Side-chain swaps in a minibinder against a Streptomyces DUF6406 protein

The target was a DUF6406 domain-containing protein from a Streptomyces species.

Target sequence: MAFEEVRVNRGVVARARNGRIGGKGSTKATADRPARVQLALIPKDGDTREVVLGEGDTFELGGDTYQVAEIKHHSTWTVTLRLVQ

Starting binder sequence: SNKSYKYTDEKGDSVMATYFPNDDEYIVASMSKKGEMSEKEIKEMLKKAEKKYGVKFHRLEFMENN

Backbone model:
């Protein structure tokens, strides 16, 4: 599978084209509020930074731009990140 | 791209409040090398973040680390 999509599970560090992305935490969706996730963005060079994102939000990692495509909650949570462009 | 406000203490523990305009709320995350921070500890550090940035947080929702 190419790096077009990156899937990040709770408590796991996933590989991306220009770094790594760790799953740190989440908030569940309710009738009034969409779900959000906390990710650690780990570039190949430079400091790790933390972001909180909802579906549709974008972020950069190593010159690549990703969009949060989907946040799923089951017995745990996962997030699907789509490389933009 | 949402605005975030972060405070890190001497131990390296931090809190971060991220504003979501569509819901007019702040999502609060904590980061600690030694384990989870209590809600009381997070709220105390959030007040320090408010002072640091000259803002008042409202409608706080706390990130779950599980």
């Amino acid at each position: 599978m190419a790096f077009e999509e990156v899937r990040v599970n709770r408590g796991v560090v996933a590989r991306a084209r220009n770094g790594r992305i760790g799953g740190k935490g989440s908030t569940k969706a309710t009738a009034d509020r969409p779900a959000r996730v906390q990710l650690a963005l780990i570039p190949k060079d430079g400091d790790t930074r933390e972001v909180v994102l909802g579906e549709g939000d974008t972020f950069e990692l190593g010159g690549d731009t990703y969009q949060v495509a989907e946040i799923k909650h089951h017995s745990t949570w996962t997030v699907t990140l789509r490389l933009v462009q | 791209s949402n605005k975030s406000y972060k405070y890190t203490d001497e131990k390296g523990d931090s809190v971060m409040a991220t504003y979501f305009p569509n819901d007019d709320e702040y999502i609060v995350a904590s980061m600690s090398k030694k384990g989870e921070m209590s809600e009381k500890e997070i709220k105390e550090m959030l007040k320090k973040a408010e002072k640091k940035y000259g803002v008042k947080f409202h409608r706080l929702e706390f990130m779950e680390n599980n």

Nothing was measured in the laboratory: every structure and every outcome was a computational prediction.

(1) The first trial made the binder swap N65A, with no predicted difference in complex formation. Loop residue Asn65 had only grazed target Lys24, Gly25 and Gln38, and alanine still brushed the first two, suggesting that the amide had contributed little. Binder Asn66 gained a backbone hydrogen bond with target Lys24. The starting design remained the parent sequence.

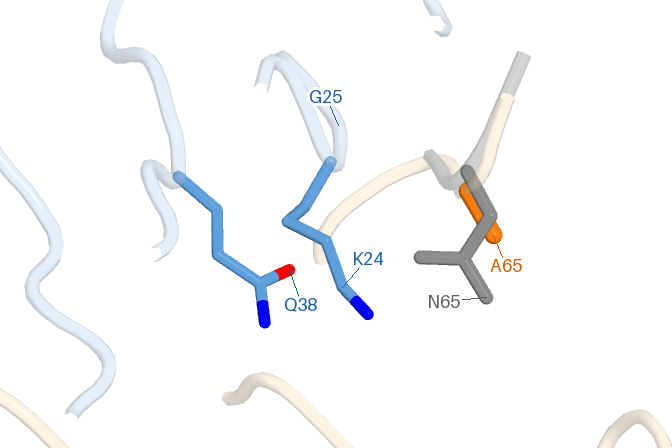
N65A beside target Lys24, Gly25 and Gln38, with the old side chain gray, the new one orange and target residues blue. Only one of the repeated predictions is pictured each time, with dashes for its possible hydrogen bonds; the text follows the consensus of the predictions, so the two can differ.

(2) Introduced together, D23F and N65K greatly improved predicted binding. Binder loop position 23 exchanged a salt bridge with target Arg36 for packing against Arg33 and Pro34, whose flat guanidinium group and nonpolar ring can suit an aromatic partner. Binder Lys65 formed a hydrogen bond to target Gln38. Neither swap could be credited alone, and both entered the parent sequence.

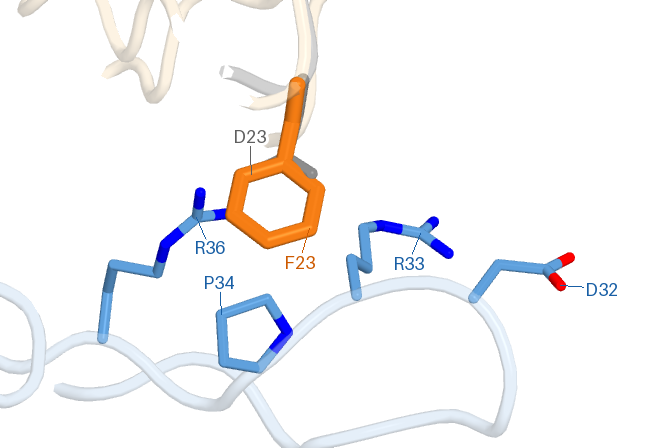
D23F with target Asp32, Arg33, Pro34 and Arg36.

(3) After S1M and E64Q, modelled binding was about the same. Binder Ser1 had skimmed target Thr58, whereas Met1 rested on target Phe59. Binder position 64 kept its hydrogen bond with target Ser26, which involved only backbone atoms, while binder Glu61 stopped packing against target Arg33. Neither swap was kept.

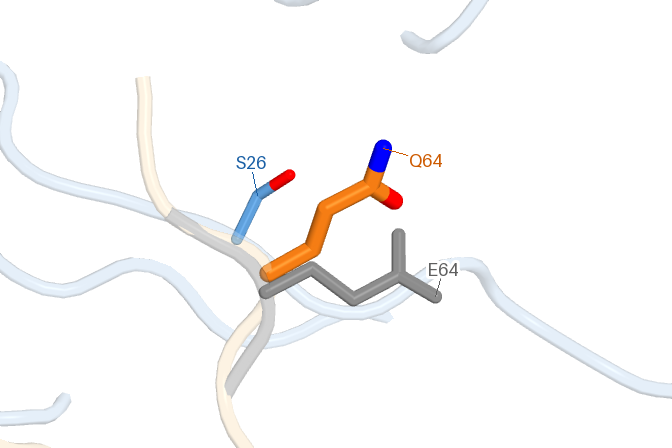
E64Q with target Ser26.

(4) With M63Y in place, predicted binding fell sharply. Met63, in the binder's C-terminal loop, had nestled among target Gly25, Ser26, Thr27, Gln38 and Val52. The variant could not be placed reliably and was dropped; a rigid, bulky ring may have fitted poorly where a flexible chain had lain.

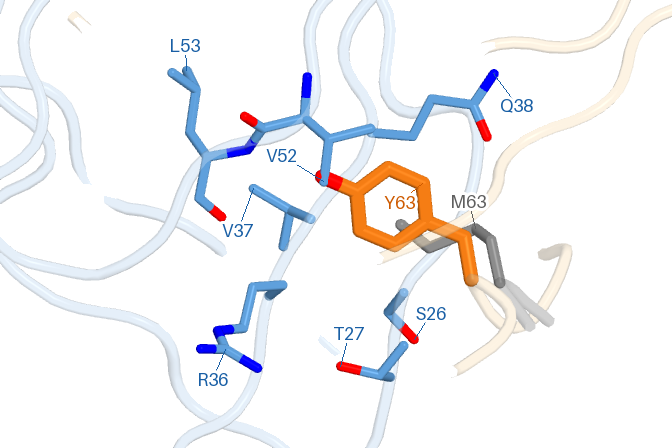
M63Y overlaid on the parent pose, with target Ser26, Thr27, Arg36, Val37, Gln38, Val52 and Leu53.

(5) After F20Y, the binder was predicted to hold the target far more loosely than the parent sequence did. Phe20, on the binder's second strand, had lain against target Arg36, Val52 and Leu53. No dependable complex emerged, perhaps because this largely nonpolar contact left no room or partner for a hydroxyl. Phenylalanine was retained.

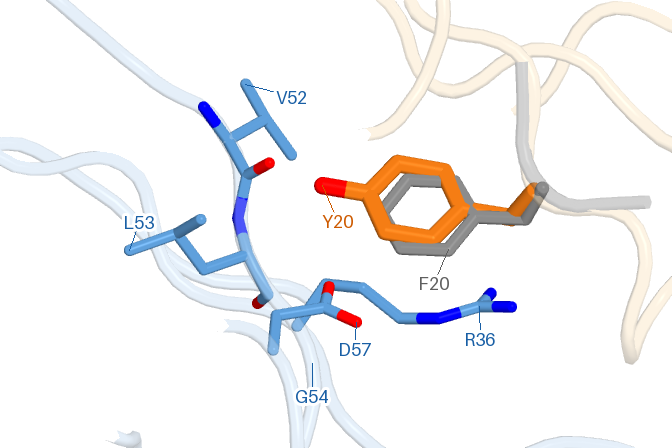
F20Y overlaid on the parent pose, with target Arg36, Val52, Leu53, Gly54 and Asp57.

(6) E25Y in the binder was expected to lower affinity greatly. Glu25, on the third strand, had formed salt bridges with target Arg33 and Arg36. The variant's position was uncertain, but removing a negative charge beside these arginines was a plausible cause. Glutamate stayed.

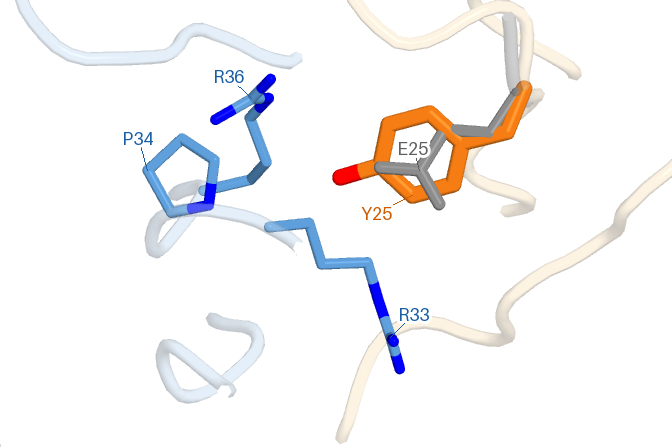
E25Y with target Arg33, Pro34 and Arg36.

(7) The swaps M63R and E64L brought a large predicted loss in complex formation. Binder Met63 had occupied the patch around target Gly25 and Val52, and binder Glu64 had paired its backbone with target Ser26. Burying a charge at position 63 may have been costly, although the paired swaps and the lack of a reliable model left the cause open. Both were discarded.

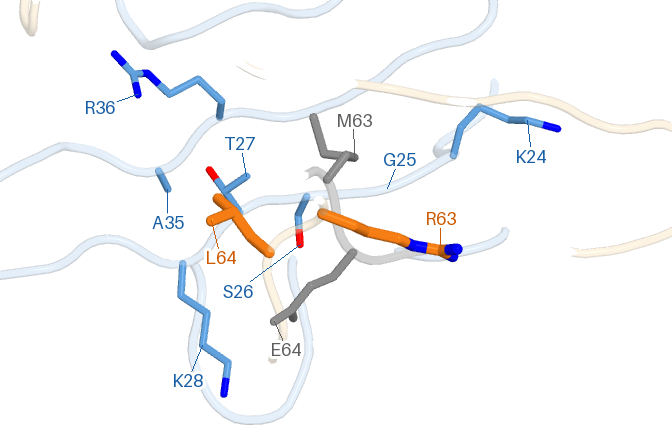
M63R and E64L overlaid on the parent pose, with target Lys24 through Lys28, Ala35 and Arg36.

(8) When introduced into the binder, K65W and N66Q impaired predicted binding. Position 65 traded its hydrogen bond to target Gln38 for packing against target Lys24. Binder Asn66 had touched target Arg10, Gly11 and Lys24 and hydrogen-bonded to Trp77 and the backbone of Gly23 and Lys24; the longer glutamine made no lasting contact. Binder Glu61 also lost its packing against target Arg33. These losses probably outweighed the new contact, and neither swap was kept.

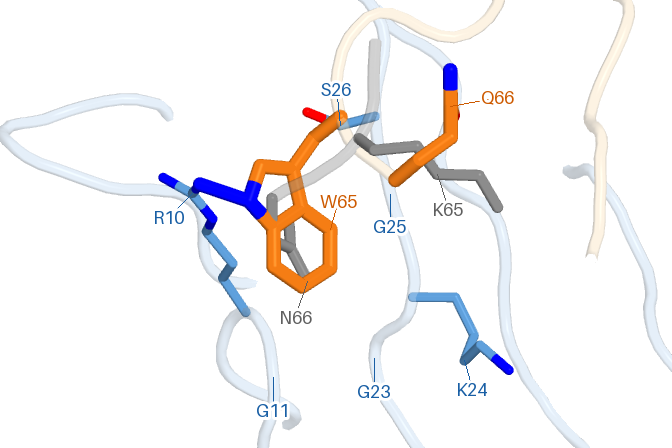
K65W and N66Q, with the parent binder overlaid on the new pose, beside target Arg10, Gly11 and Gly23 through Ser26.

(9) After A29M and M63E, computed binding was much weaker. Binder Ala29, on the third strand, and Met63 had both leaned on target Gln38. Crowding at position 29 or a buried carboxylate at position 63 could have been responsible, but the variant gave no trustworthy structure. The parent sequence was unchanged.

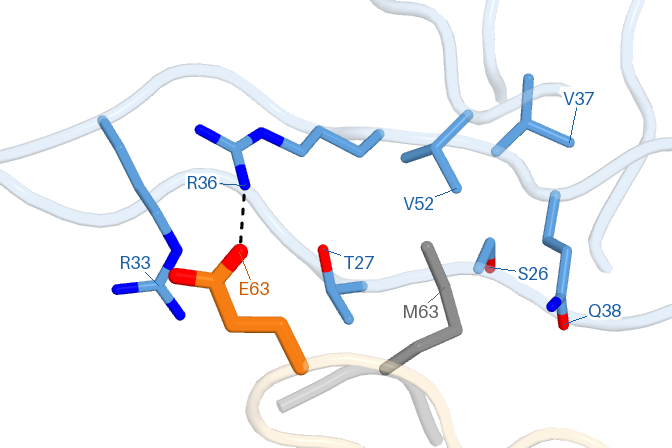
M63E with target Ser26, Thr27, Arg33, Arg36, Val37, Gln38 and Val52.

(10) With F23Y and F62E in place, predicted binding dropped steeply. Binder Phe23 had covered target Arg33 and Pro34, whereas Phe62, on the binder's fourth strand, had scarcely reached target Thr27. No binding mode was clear, and the loss could not be apportioned between the added hydroxyl and the added charge. Both swaps were set aside.

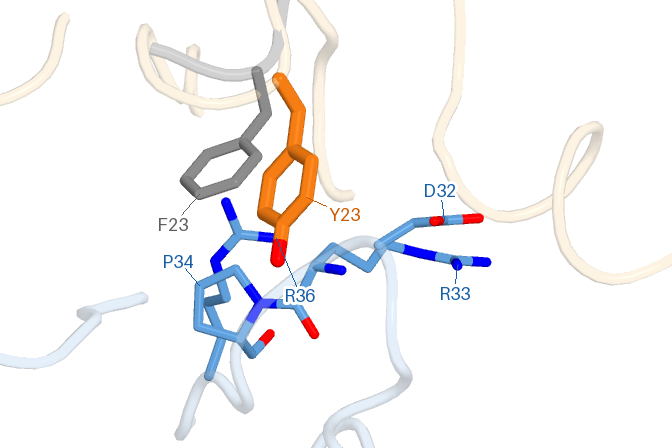
F23Y overlaid on the parent pose, with target Asp32, Arg33, Pro34 and Arg36.

(11) After F23H, the modelled binder held on about as tightly as the parent sequence. Histidine preserved the packing against target Arg33 and Pro34 and added a hydrogen bond to Arg36, while binder Ile27 lost contact with that arginine. The site apparently accepted a small polar ring as well as a nonpolar one. Phe23 was carried forward.

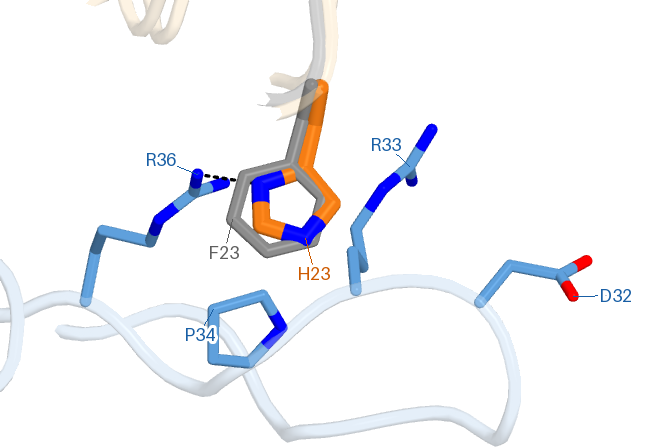
F23H with target Asp32, Arg33, Pro34 and Arg36.

(12) E61P was expected to reduce affinity severely. Binder Glu61 had lain against target Thr27 and Arg33, forming a salt bridge with the latter. The variant had no reliable placement and was not kept. Proline lacks a backbone amide hydrogen and restricts the chain, so it may have distorted the binder's fourth strand.

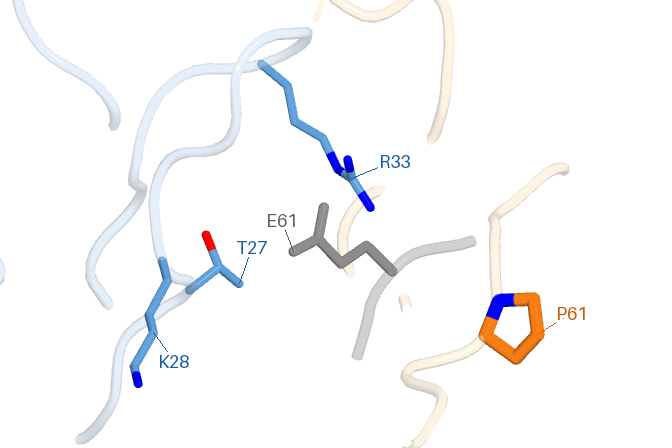
E61P overlaid on the parent pose, with target Thr27, Lys28 and Arg33.

(13) For E61Y, the predicted consequence for complex formation was a gain. Tyrosine packed against target Arg33 without glutamate's salt bridge or its contact with target Thr27. Arg33 also lost its packing with binder Phe23 and its salt bridge with binder Glu25. An aromatic ring against the arginine, possibly a cation–π contact, seemed to more than compensate. E61Y joined the parent sequence.

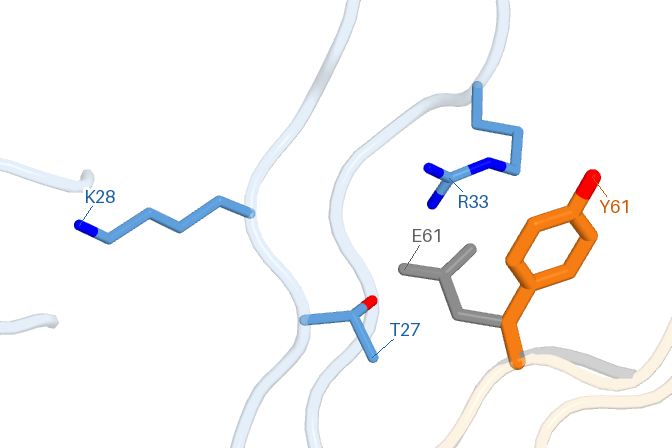
E61Y with target Thr27, Lys28 and Arg33.

(14) Introduced alone, F62I greatly impaired predicted binding. Binder Phe62 had only brushed target Thr27, and isoleucine made no consistent contact, so direct interactions did not explain the size of the loss. Binder Met63 gained contact with target Arg36, and binder Glu64 lost its backbone hydrogen bond with target Ser26, hinting that the ring had helped position the adjoining loop. Phe62 stayed.

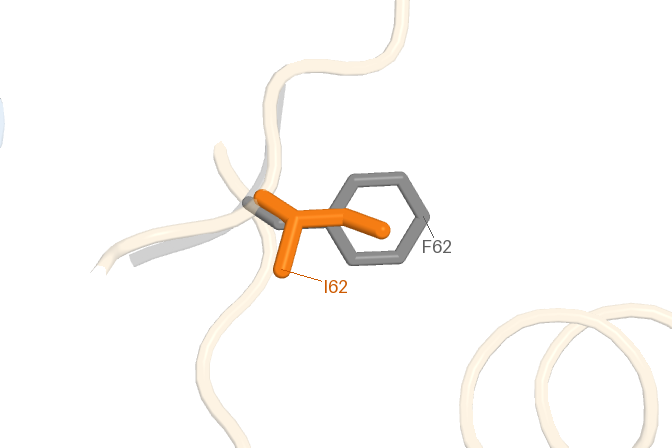
F62I, with no target residue near enough to be drawn.

(15) After M63I, computed binding was stronger. Isoleucine kept the contacts with target Gly25, Ser26 and Gln38 but gave up Thr27, Val37 and Val52, and binder Thr18 also parted from target Val52. The contacts alone did not explain the gain; a compact, less flexible aliphatic chain may have settled more easily against the target strands. M63I entered the parent sequence.

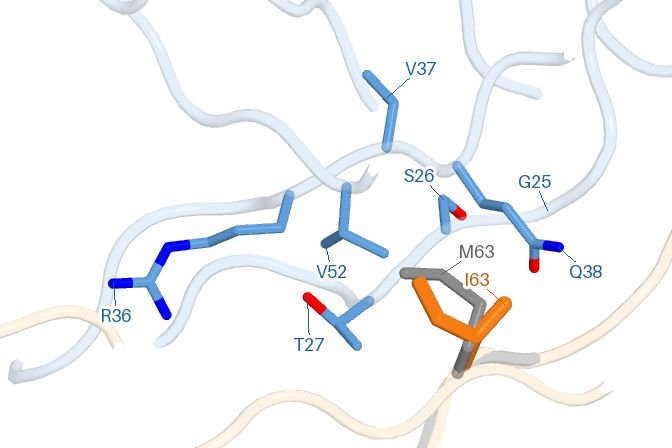
M63I with target Gly25, Ser26, Thr27, Arg36, Val37, Gln38 and Val52.

(16) With E25W in place, predicted binding fell far below that of the parent sequence. Binder Glu25 had rested against target Arg33 and formed a salt bridge with Arg36. As with tyrosine, no credible complex emerged, suggesting a need for the negative charge, a lack of room for a large ring, or both. The swap was dropped.

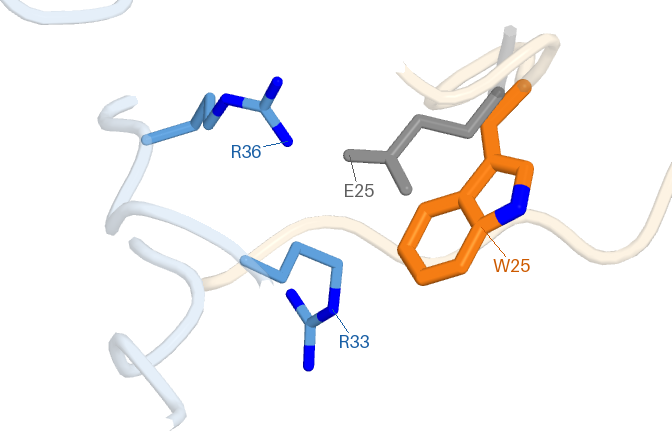
E25W overlaid on the parent pose, with target Arg33 and Arg36.

The best design came from trial 15 and carried D23F, E61Y, M63I and N65K. It had a confidently modelled interface and was predicted to bind far better than the starting design.

Final binder sequence: SNKSYKYTDEKGDSVMATYFPNFDEYIVASMSKKGEMSEKEIKEMLKKAEKKYGVKFHRLYFIEKN

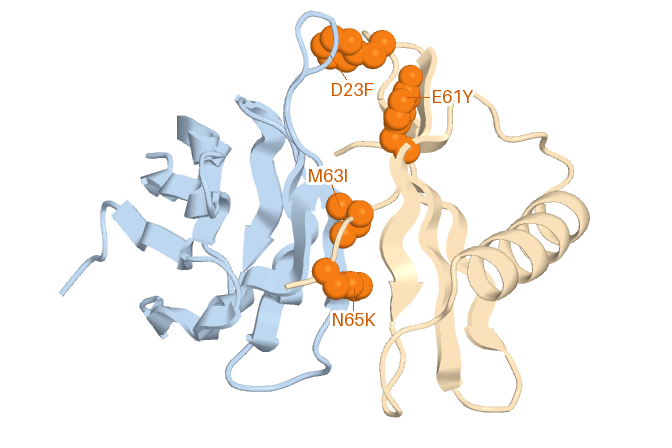
The final complex, with the target pale blue, the binder pale orange and side chains that differ from the start as orange spheres.

Overall, the predictions favored a binder that laid nonpolar strand residues (Met16, Phe20, Ile27, Ala29 and Met31) across target Arg36, Gln38 and Glu50 through Leu53. Around target Arg33, Pro34 and Arg36, they favored an acidic Glu25 on the binder, accompanied by rings: tyrosine at position 61 and phenylalanine or histidine at position 23. In the binder's tail, they favored a medium-sized aliphatic residue at position 63, preferably isoleucine, with Phe62 preserved, the backbone of residue 64 paired with target Ser26, and Asn66 reaching target Arg10, Gly11 and Gly23. The separate value of binder Lys65 remained unresolved.

The predictions disfavored a hydroxyl on binder Phe20, large rings at positions 25 and 63, proline at 61 and isoleucine at 62. Charged residues at 62 or 63, and tryptophan at 65 with glutamine at 66, also fared poorly, although these were seen only in paired swaps.